Antibody variants against a ubiquitin-like protease family profile domain-containing protein

The target is a ubiquitin-like protease family profile domain-containing protein from Hyphomicrobiales.

Target sequence: MADARRTDFVFLPLNNAALGEQGTHWSLLFVDLRGSQPLAYHYDSSGGQNSALAQELAAKLGARLRPVLMAQQDNDYDCGVFVLDATRALTARLAEAEPPTGRPLHLDTLVADRQALLDRLSPHIGSGP

Starting antibody Fv, with heavy (HC) and light (LC) chains each numbered sequentially: VH: QVQLQESGPGLVKPSETLSLTCTVSGFSVRRSLLHWVRQAPGKGLEWLGVIQGGGITAYNTPFTSRLTISVDTSKNQFSLKLSSVTAADTAVYYCARTGPSKPEHWGQGTLVTVSS VL: EIVLTQSPDFQSVTPKEKVTITCRASQSVGSELHWYQQKPDQSPKLLIKHASILASGIPSRFSGSGSGTDFTLTINSLEAEDAATYYCQQHYDEVYTFGQGTKLEIK

In silico complex, binder last:
């Protein structure tokens, strides 16, 4: 273990906005930097809507893109909840153990729960209004 | 009300393609994870594969060269094609839907027999 | 491939008894394990999701525990309607797998 700070994993939220426009969809790119070539796992709760954007960013990072199964939203407004809950789930998995390089961390049974997210934030929300 | 119904031929000849359709009501196939699972007579459950709305698939390793799962959003259906079948592919085939906002649902299953 | 091994393969039990079924994974699957019930001539039914969360509509006599490689399904005070085959399923890997099943019969 080196004594320098290292970044083995990077979480990149992706939005489909063009410059100067508000985007309609958020997704998550989770980048594993541990191998000789980085692997970029793309988590999209709306049928891969951001796949082209994810491929473009993976190429800029020198990473190979892997779309990964995740739970699918059934409305038009929860993609942010999915990104946050995905980040939380992946962080929890990394805290348990680092996965072997090249093994995708599937989120196809992810519980994306707007109310649970709000409950976790309630001390910050309740203190503000 | 969510419902899934498998349909297709109950008898398929060896070396031909087994083709099944799952017709879905009460939710959109586009907004679901859609699975095929089979069970040979007297045996356990075997997961075949999944399609995510928008087209990402994952297939069980023994089936990667023979299995295609696809979705038809206009009919709210998804389908399975399994090529080059043998008697070992005789099974009850189930379709199932998973997703975070609705309970998991399974079809009733359809028996497919592979025989000359 | 992640192999799930259930124990026992078969158990004959008296109503009201506590039943424990185990599932051992060939490698860690975290909490990404479901339990299913399949009654004779019926499709599978989800009982427990994410190792320990009771699925909607499932009686509280069912519970699940474990993480990593060792998982347990418990039925407290077995009822006659619980005669079925029980399967664990992992979804940690891209390829899902089921255990071989545990058949419970009521005597």
């Amino acid at each position: 273990m080196a004594d320098a700070r290292r970044t083995d994993f990077v979480f990149l939220p992706l939005n489909n906005a063009a410059l100067g426009e508000q985007g309609t969809h958020w997704s998550l790119l989770f980048v594993d930097l541990r191998g000789s070539q980085p692997l970029a796992y793309h988590y999209d709760s709306s049928g891969g809507q951001n796949s082209a954007l994810a491929q473009e960013l993976a190429a800029k990072l020198g990473a190979r893109l892997r779309p990964v199964l995740m739970a699918q939203q059934d409305n038009d407004y929860d993609c942010g909840v999915f990104v946050l809950d995905a980040t939380r789930a992946l962080t929890a998995r990394l805290a348990e153990a680092e996965p072997p390089t090249g093994r995708p961390l599937h989120l196809d049974t992810l519980v994306a729960d707007r109310q649970a997210l709000l409950d976790r934030l309630s001390p910050h929300i309740g203190s503000g209004p | 009300q969510v419902q899934l119904q498998e349909s297709g031929p109950g008898l398929v000849k060896p070396s031909e393609t087994l083709s099944l359709t799952c017709t879905v009501s009460g939710f959109s196939v586009r907004r679901s994870l859609l699975h095929w699972v089979r069970q040979a007579p007297g045996k356990g459950l075997e997961w075949l594969g999944v399609i995510q709305g928008g087209g990402i698939t994952a297939y069980n390793t023994p089936f990667t060269s023979r299995l295609t799962i696809s979705v038809d959003t206009s009919k709210n259906q998804f389908s399975l094609k399994l090529s080059s079948v043998t008697a070992a592919d005789t099974a009850v085939y189930y379709c199932a839907r998973t997703g975070p906002s609705k309970p998991e649902h399974w079809g009733q299953g359809t028996l497919v027999t592979v025989s000359s | 491939e992640i192999v799930l091994t259930q124990s026992p393969d078969f158990q004959s039990v008296t109503p009201k008894e506590k039943v424990t079924i185990t599932c051992r994974a060939s490698q860690s699957v975290g909490s990404e394990l479901h339990w299913y019930q399949q009654k004779p001539d019926q499709s599978p039914k989800l009982l427990i999701k994410h190792a320990s969360i009771l699925a909607s509509g499932i009686p509280s006599r069912f519970s699940g525990s474990g993480s990593g490689t060792d998982f347990t399904l418990t039925i407290n005070s077995l009822e006659a309607e619980d005669a079925a085959t029980y399967y664990c399923q992992q979804h940690y890997d891209e390829v899902y797998t089921f255990g071989q099943g545990t058949k419970l019969e009521i005597k």

All structures and shifts in binding here come from computation, not measurement.

1. LC Tyr92 only grazes target Arg93, Arg103 and His106. Does LC p.Tyr92Phe weaken or strengthen the predicted association with the target? It does neither, and the starting design remains the baseline. The variant has no reliable pose, but the hydroxyl seems dispensable.

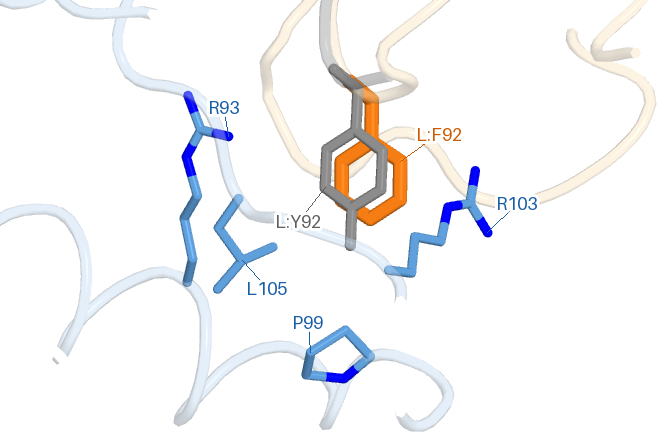
LC p.Tyr92Phe near target Arg93 and Arg103, with the old side chain gray, the new one orange and target residues blue. In every panel, a dashed line is a polar contact in that particular model; a bond that most other predictions lack is treated as absent in the text.

2. HC Pro100 rests against target Ala71 and Phe82. Does HC p.Pro100Leu make this binder stickier? No, it is predicted to be less sticky. Leucine's contacts are uncertain; proline's compact ring may fit this nonpolar patch better or hold the loop in shape.

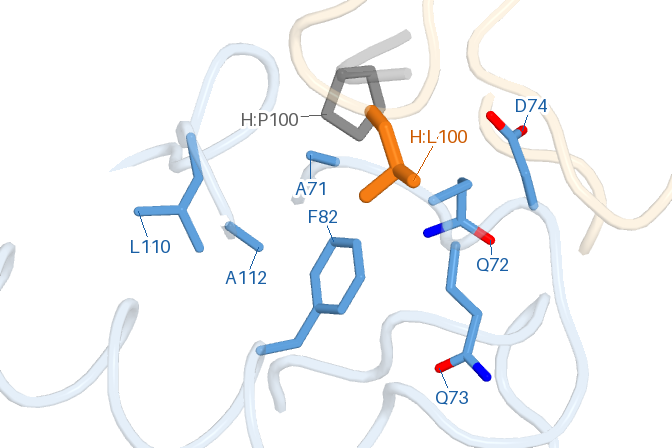
HC p.Pro100Leu beside target Ala71 and Phe82.

3. HC Gly54 hardly reaches target Gly47. What does HC p.Gly54Ser do to predicted affinity? It raises it, and this variant becomes the baseline. Serine settles against Gly47, probably filling a small gap. Meanwhile HC Arg31 trades its packing against target Asp74 and Asn75 for Ser46 and loses a hydrogen bond to the Asp74 backbone.

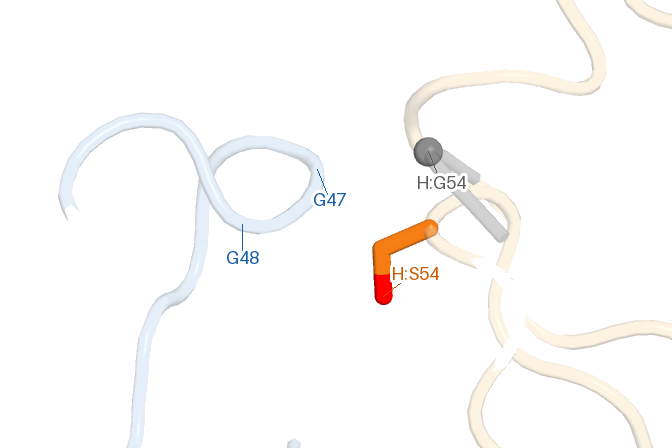
HC p.Gly54Ser beside target Gly47 and Gly48.

4. HC Ser54 now lies against target Gly47. Does HC p.Ser54Lys improve or worsen binding? It worsens predicted binding greatly. No dependable pose emerges, but a space that suits serine may be too tight for a long, charged side chain.

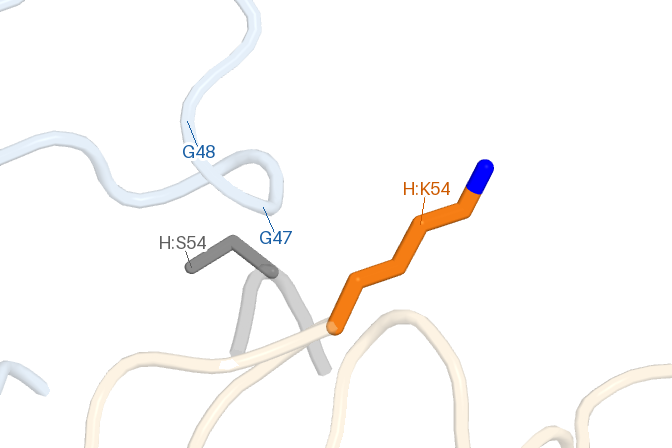
HC p.Ser54Lys with target Gly47 and Gly48.

5. HC Arg31 touches target Ser46, hydrogen-bonds to the Asn75 backbone and forms a salt bridge with Asp76. What's the verdict on HC p.Arg31His? Unfavorable: weaker predicted binding. Histidine merely skims target Ser46, Gly47 and Gln72 through Asp74. Shorter and mostly uncharged, it probably cannot replace the salt bridge.

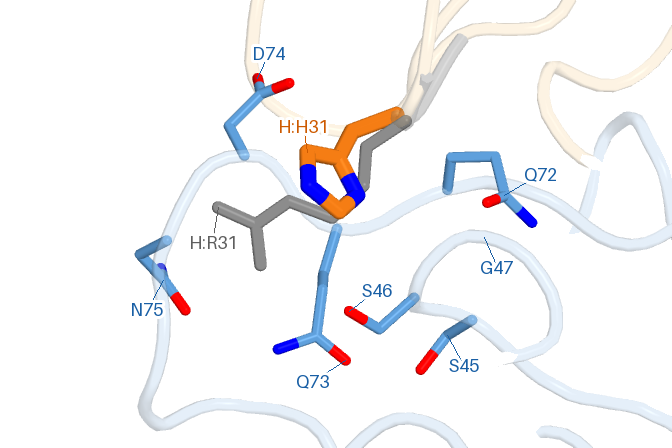
HC p.Arg31His near target Ser46, Asp74 and Asn75.

6. HC Leu33 sits against target Asp108. Is predicted binding up, down or flat after HC p.Leu33Phe? Down, sharply. The variant cannot be placed with confidence, though the rigid aromatic ring may be too bulky here.

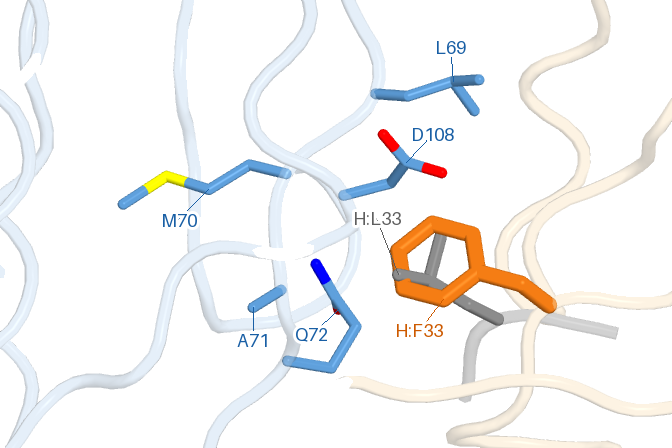
HC p.Leu33Phe near target Leu69, Gln72 and Asp108.

7. The baseline still has HC Arg31 engaging target Ser46, Asn75 and Asp76. Does HC p.Arg31Asn weaken or strengthen the association? It is predicted to weaken it. Asparagine makes only glancing contact with target Ser46, Gly47, Gln72 and Gln73, suggesting that polarity is no substitute for reach and charge.

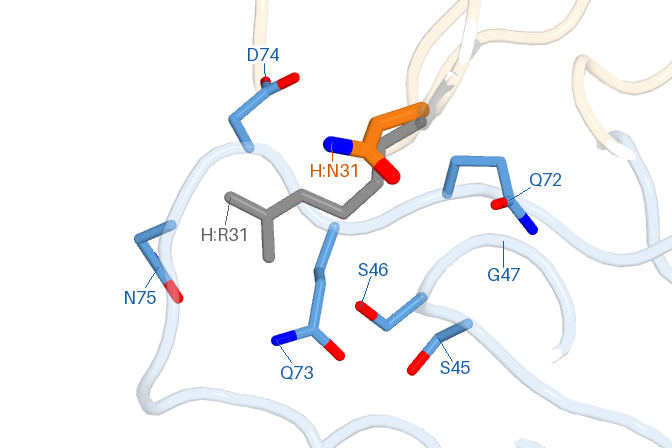
HC p.Arg31Asn near target Ser46, Gly47 and Gln72.

8. HC Arg30 brushes target Gly47 and Gln72, while HC Ser101 hydrogen-bonds to target Asp74. Does HC p.Arg30Leu + p.Ser101Gln make the binder stickier? Yes, stickier by prediction, and both swaps enter the baseline. Leucine packs against Gly47. Glutamine lies against target Asp74 and Phe82 and hydrogen-bonds to Asp78 and the Asp74 backbone. HC Pro100 also gains contact with target Val111. Closer packing and longer polar reach may both help, but their contributions cannot be separated.

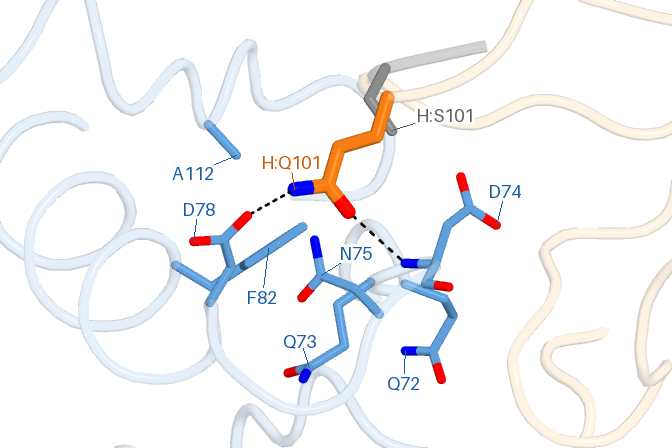
HC p.Ser101Gln among target Asp74, Asp78 and Phe82.

9. HC Arg31 keeps its contacts with target Ser46, Asn75 and Asp76. What does HC p.Arg31Gln do to computed affinity? It lowers it. Glutamine leans on target Asp74, but the Asp76 salt bridge disappears, as does one between HC Arg97 and Asp74. This acidic loop appears to prefer arginine's charge even over a longer amide.

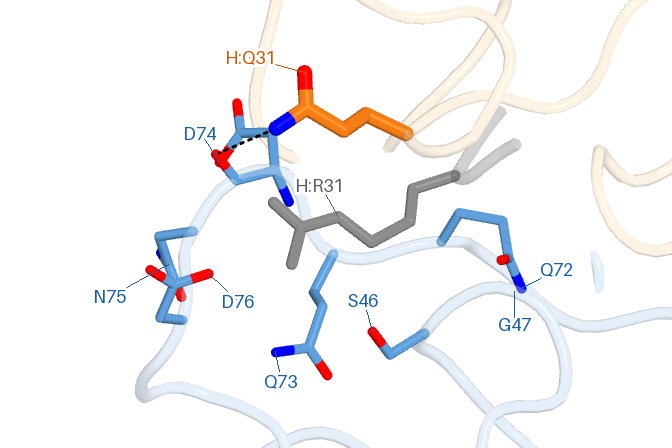
HC p.Arg31Gln beside target Asp74, Asn75 and Asp76.

10. HC Gln52 hydrogen-bonds to the target's Met70 backbone and touches Gln72; HC Gln101 engages target Asp74, Asp78 and Phe82. Does HC p.Gln52Trp + p.Gln101Val improve or worsen predicted binding? It worsens it greatly. The binder shifts, with tryptophan against target Gly47, Pro67 and Leu69 and valine making no lasting contact. Lost hydrogen bonds and added bulk are plausible causes, though neither swap can be blamed alone.

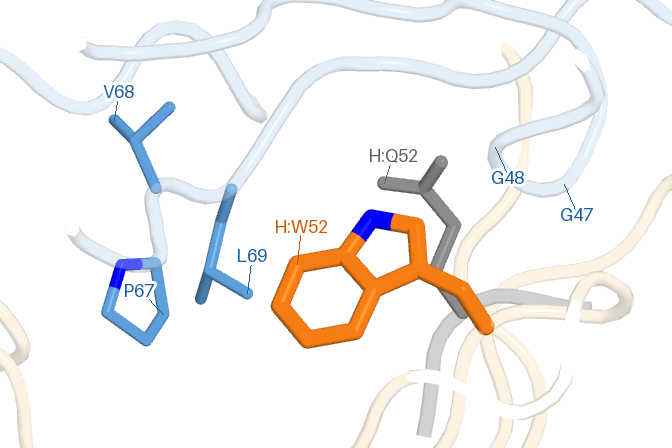
HC p.Gln52Trp near target Gly47, Pro67 and Leu69, with the old binder laid onto the new pose.

11. HC Ser32 scarcely meets target Gln72. What's the verdict on HC p.Ser32Asp? Unfavorable: much weaker predicted binding. There is no trustworthy pose, and the faint original contact does not explain the loss. A negative charge may be unwelcome near the target's acidic loop.

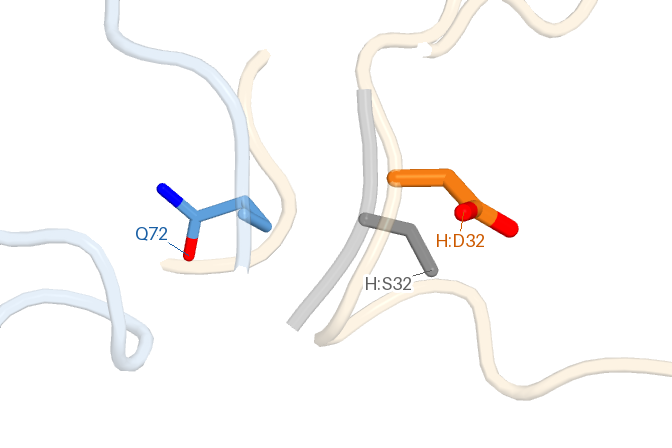
HC p.Ser32Asp beside target Gln72.

12. HC Gln101 hydrogen-bonds to target Asp78 and the Asp74 backbone and rests on Phe82. Up, down or flat: where does modelled binding go after HC p.Gln101Lys? Far down. Lysine forms a salt bridge with Asp78 but gives up glutamine's other contacts, and HC Arg97 loses its bridge to Asp74. The new charge pair apparently cannot repay those losses.

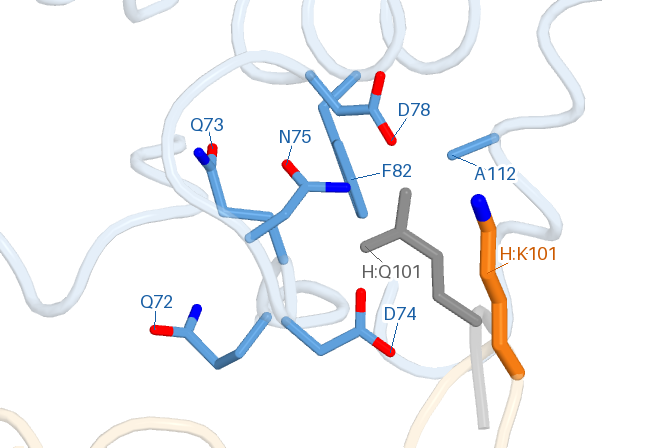
HC p.Gln101Lys among target Asp74, Asp78 and Phe82.

13. HC Leu33 still packs against target Asp108. Does HC p.Leu33Arg weaken or strengthen the predicted association? It weakens it severely, leaving no credible pose. Arginine fares as poorly as phenylalanine despite the nearby acid, which suggests that fit matters more than charge here.

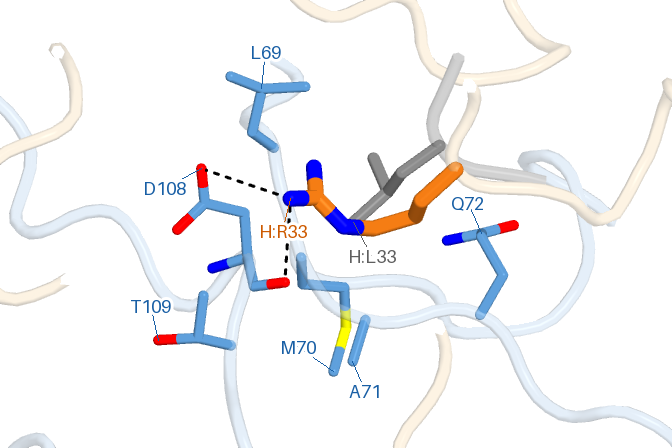
HC p.Leu33Arg near target Leu69, Asp108 and Thr109.

14. HC Leu30 leans on target Gly47. Does HC p.Leu30Asn make the binder stickier? No, it is expected to be less sticky. Asparagine only grazes target Gln72, and neighboring HC Arg31 exchanges its Ser46 and Asn75 contacts for a bond to the target's Asp74 backbone. Leucine's packing probably helps seat this loop.

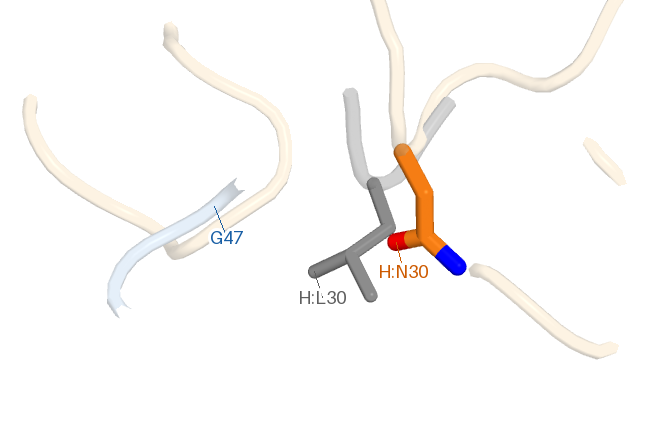
HC p.Leu30Asn near target Gly47.

15. HC Arg97 forms a salt bridge with target Asp74. What does HC p.Arg97Tyr do to predicted affinity? It leaves it about unchanged, so the baseline keeps arginine. Tyrosine finds no stable target contact, but HC Lys102 pairs with Asp74 and LC Asp93 with target Arg103, which may compensate.

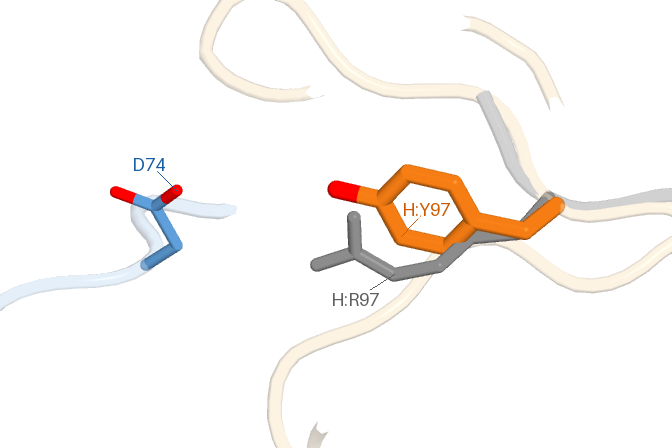
HC p.Arg97Tyr near target Asp74.

16. LC Tyr96 touches and hydrogen-bonds to target Asp108. Does LC p.Tyr96Lys improve or worsen predicted binding? It improves it greatly, and this variant becomes the baseline. Lysine forms a salt bridge with Asp108, likely a better match for the carboxylate than a neutral hydroxyl. The backbones of LC Tyr92 and LC Glu94 also gain hydrogen bonds to target His106, while LC Glu32 loses one to target Thr109.

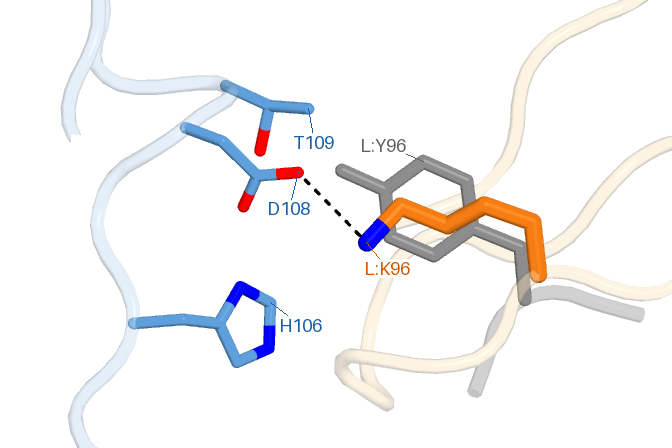
LC p.Tyr96Lys beside target His106, Asp108 and Thr109.

17. HC Ile56 lies along target Pro67, Val68 and Leu69. What's the verdict on HC p.Ile56Phe? Unfavorable: weaker predicted binding. Phenylalanine touches the same residues, so local contacts do not explain the drop. Its bulk may nudge the interface, since the LC backbone hydrogen bonds to target His106 are lost.

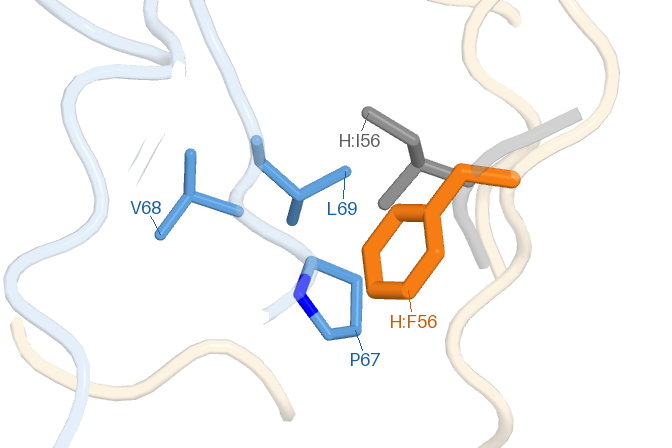
HC p.Ile56Phe beside target Pro67, Val68 and Leu69.

The best design overall carries HC p.Arg30Leu + p.Gly54Ser + p.Ser101Gln with LC p.Tyr96Lys, and is predicted to bind far better than the start.

Final sequence: VH: QVQLQESGPGLVKPSETLSLTCTVSGFSVLRSLLHWVRQAPGKGLEWLGVIQGSGITAYNTPFTSRLTISVDTSKNQFSLKLSSVTAADTAVYYCARTGPQKPEHWGQGTLVTVSS VL: EIVLTQSPDFQSVTPKEKVTITCRASQSVGSELHWYQQKPDQSPKLLIKHASILASGIPSRFSGSGSGTDFTLTINSLEAEDAATYYCQQHYDEVKTFGQGTKLEIK

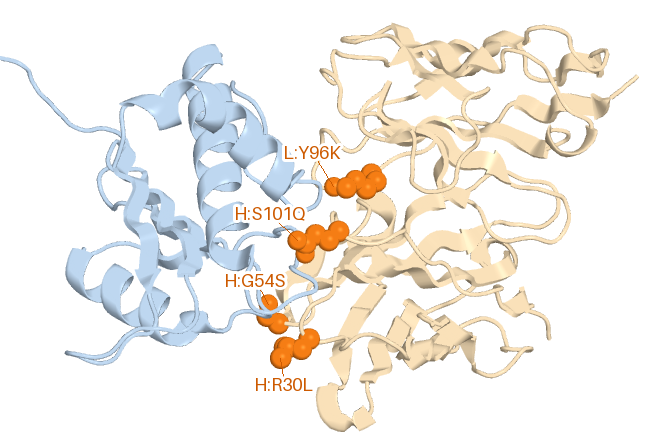
The final complex, with the target pale blue, the binder pale orange and side chains that differ from the start as orange spheres.

The predictions favor positive charges at particular target acids: LC Lys96 at Asp108 and HC Arg31 at Asp76. At HC position 101 they prefer neutral glutamine, which combines hydrogen bonding and packing among target Asp74, Asp78 and Phe82. They also favor side chains of modest size: HC Leu30 and HC Ser54 at target Gly47, HC Leu33 at target Asp108, HC Ile56 along target Pro67 to Leu69, and HC Pro100 on target Ala71 and Phe82. The LC Tyr92 hydroxyl and the HC Arg97 salt bridge appear replaceable.

On the HC, the predictions argue against aromatic rings at 33 and 56, long positive side chains at 33, 54 and 101, aspartate at 32, asparagine at 30, leucine at 100, shorter neutral residues at 31, and replacing the glutamines at 52 and 101 together with hydrophobic residues. Against this acidic surface, positive charge seems to help only where the side chain also fits.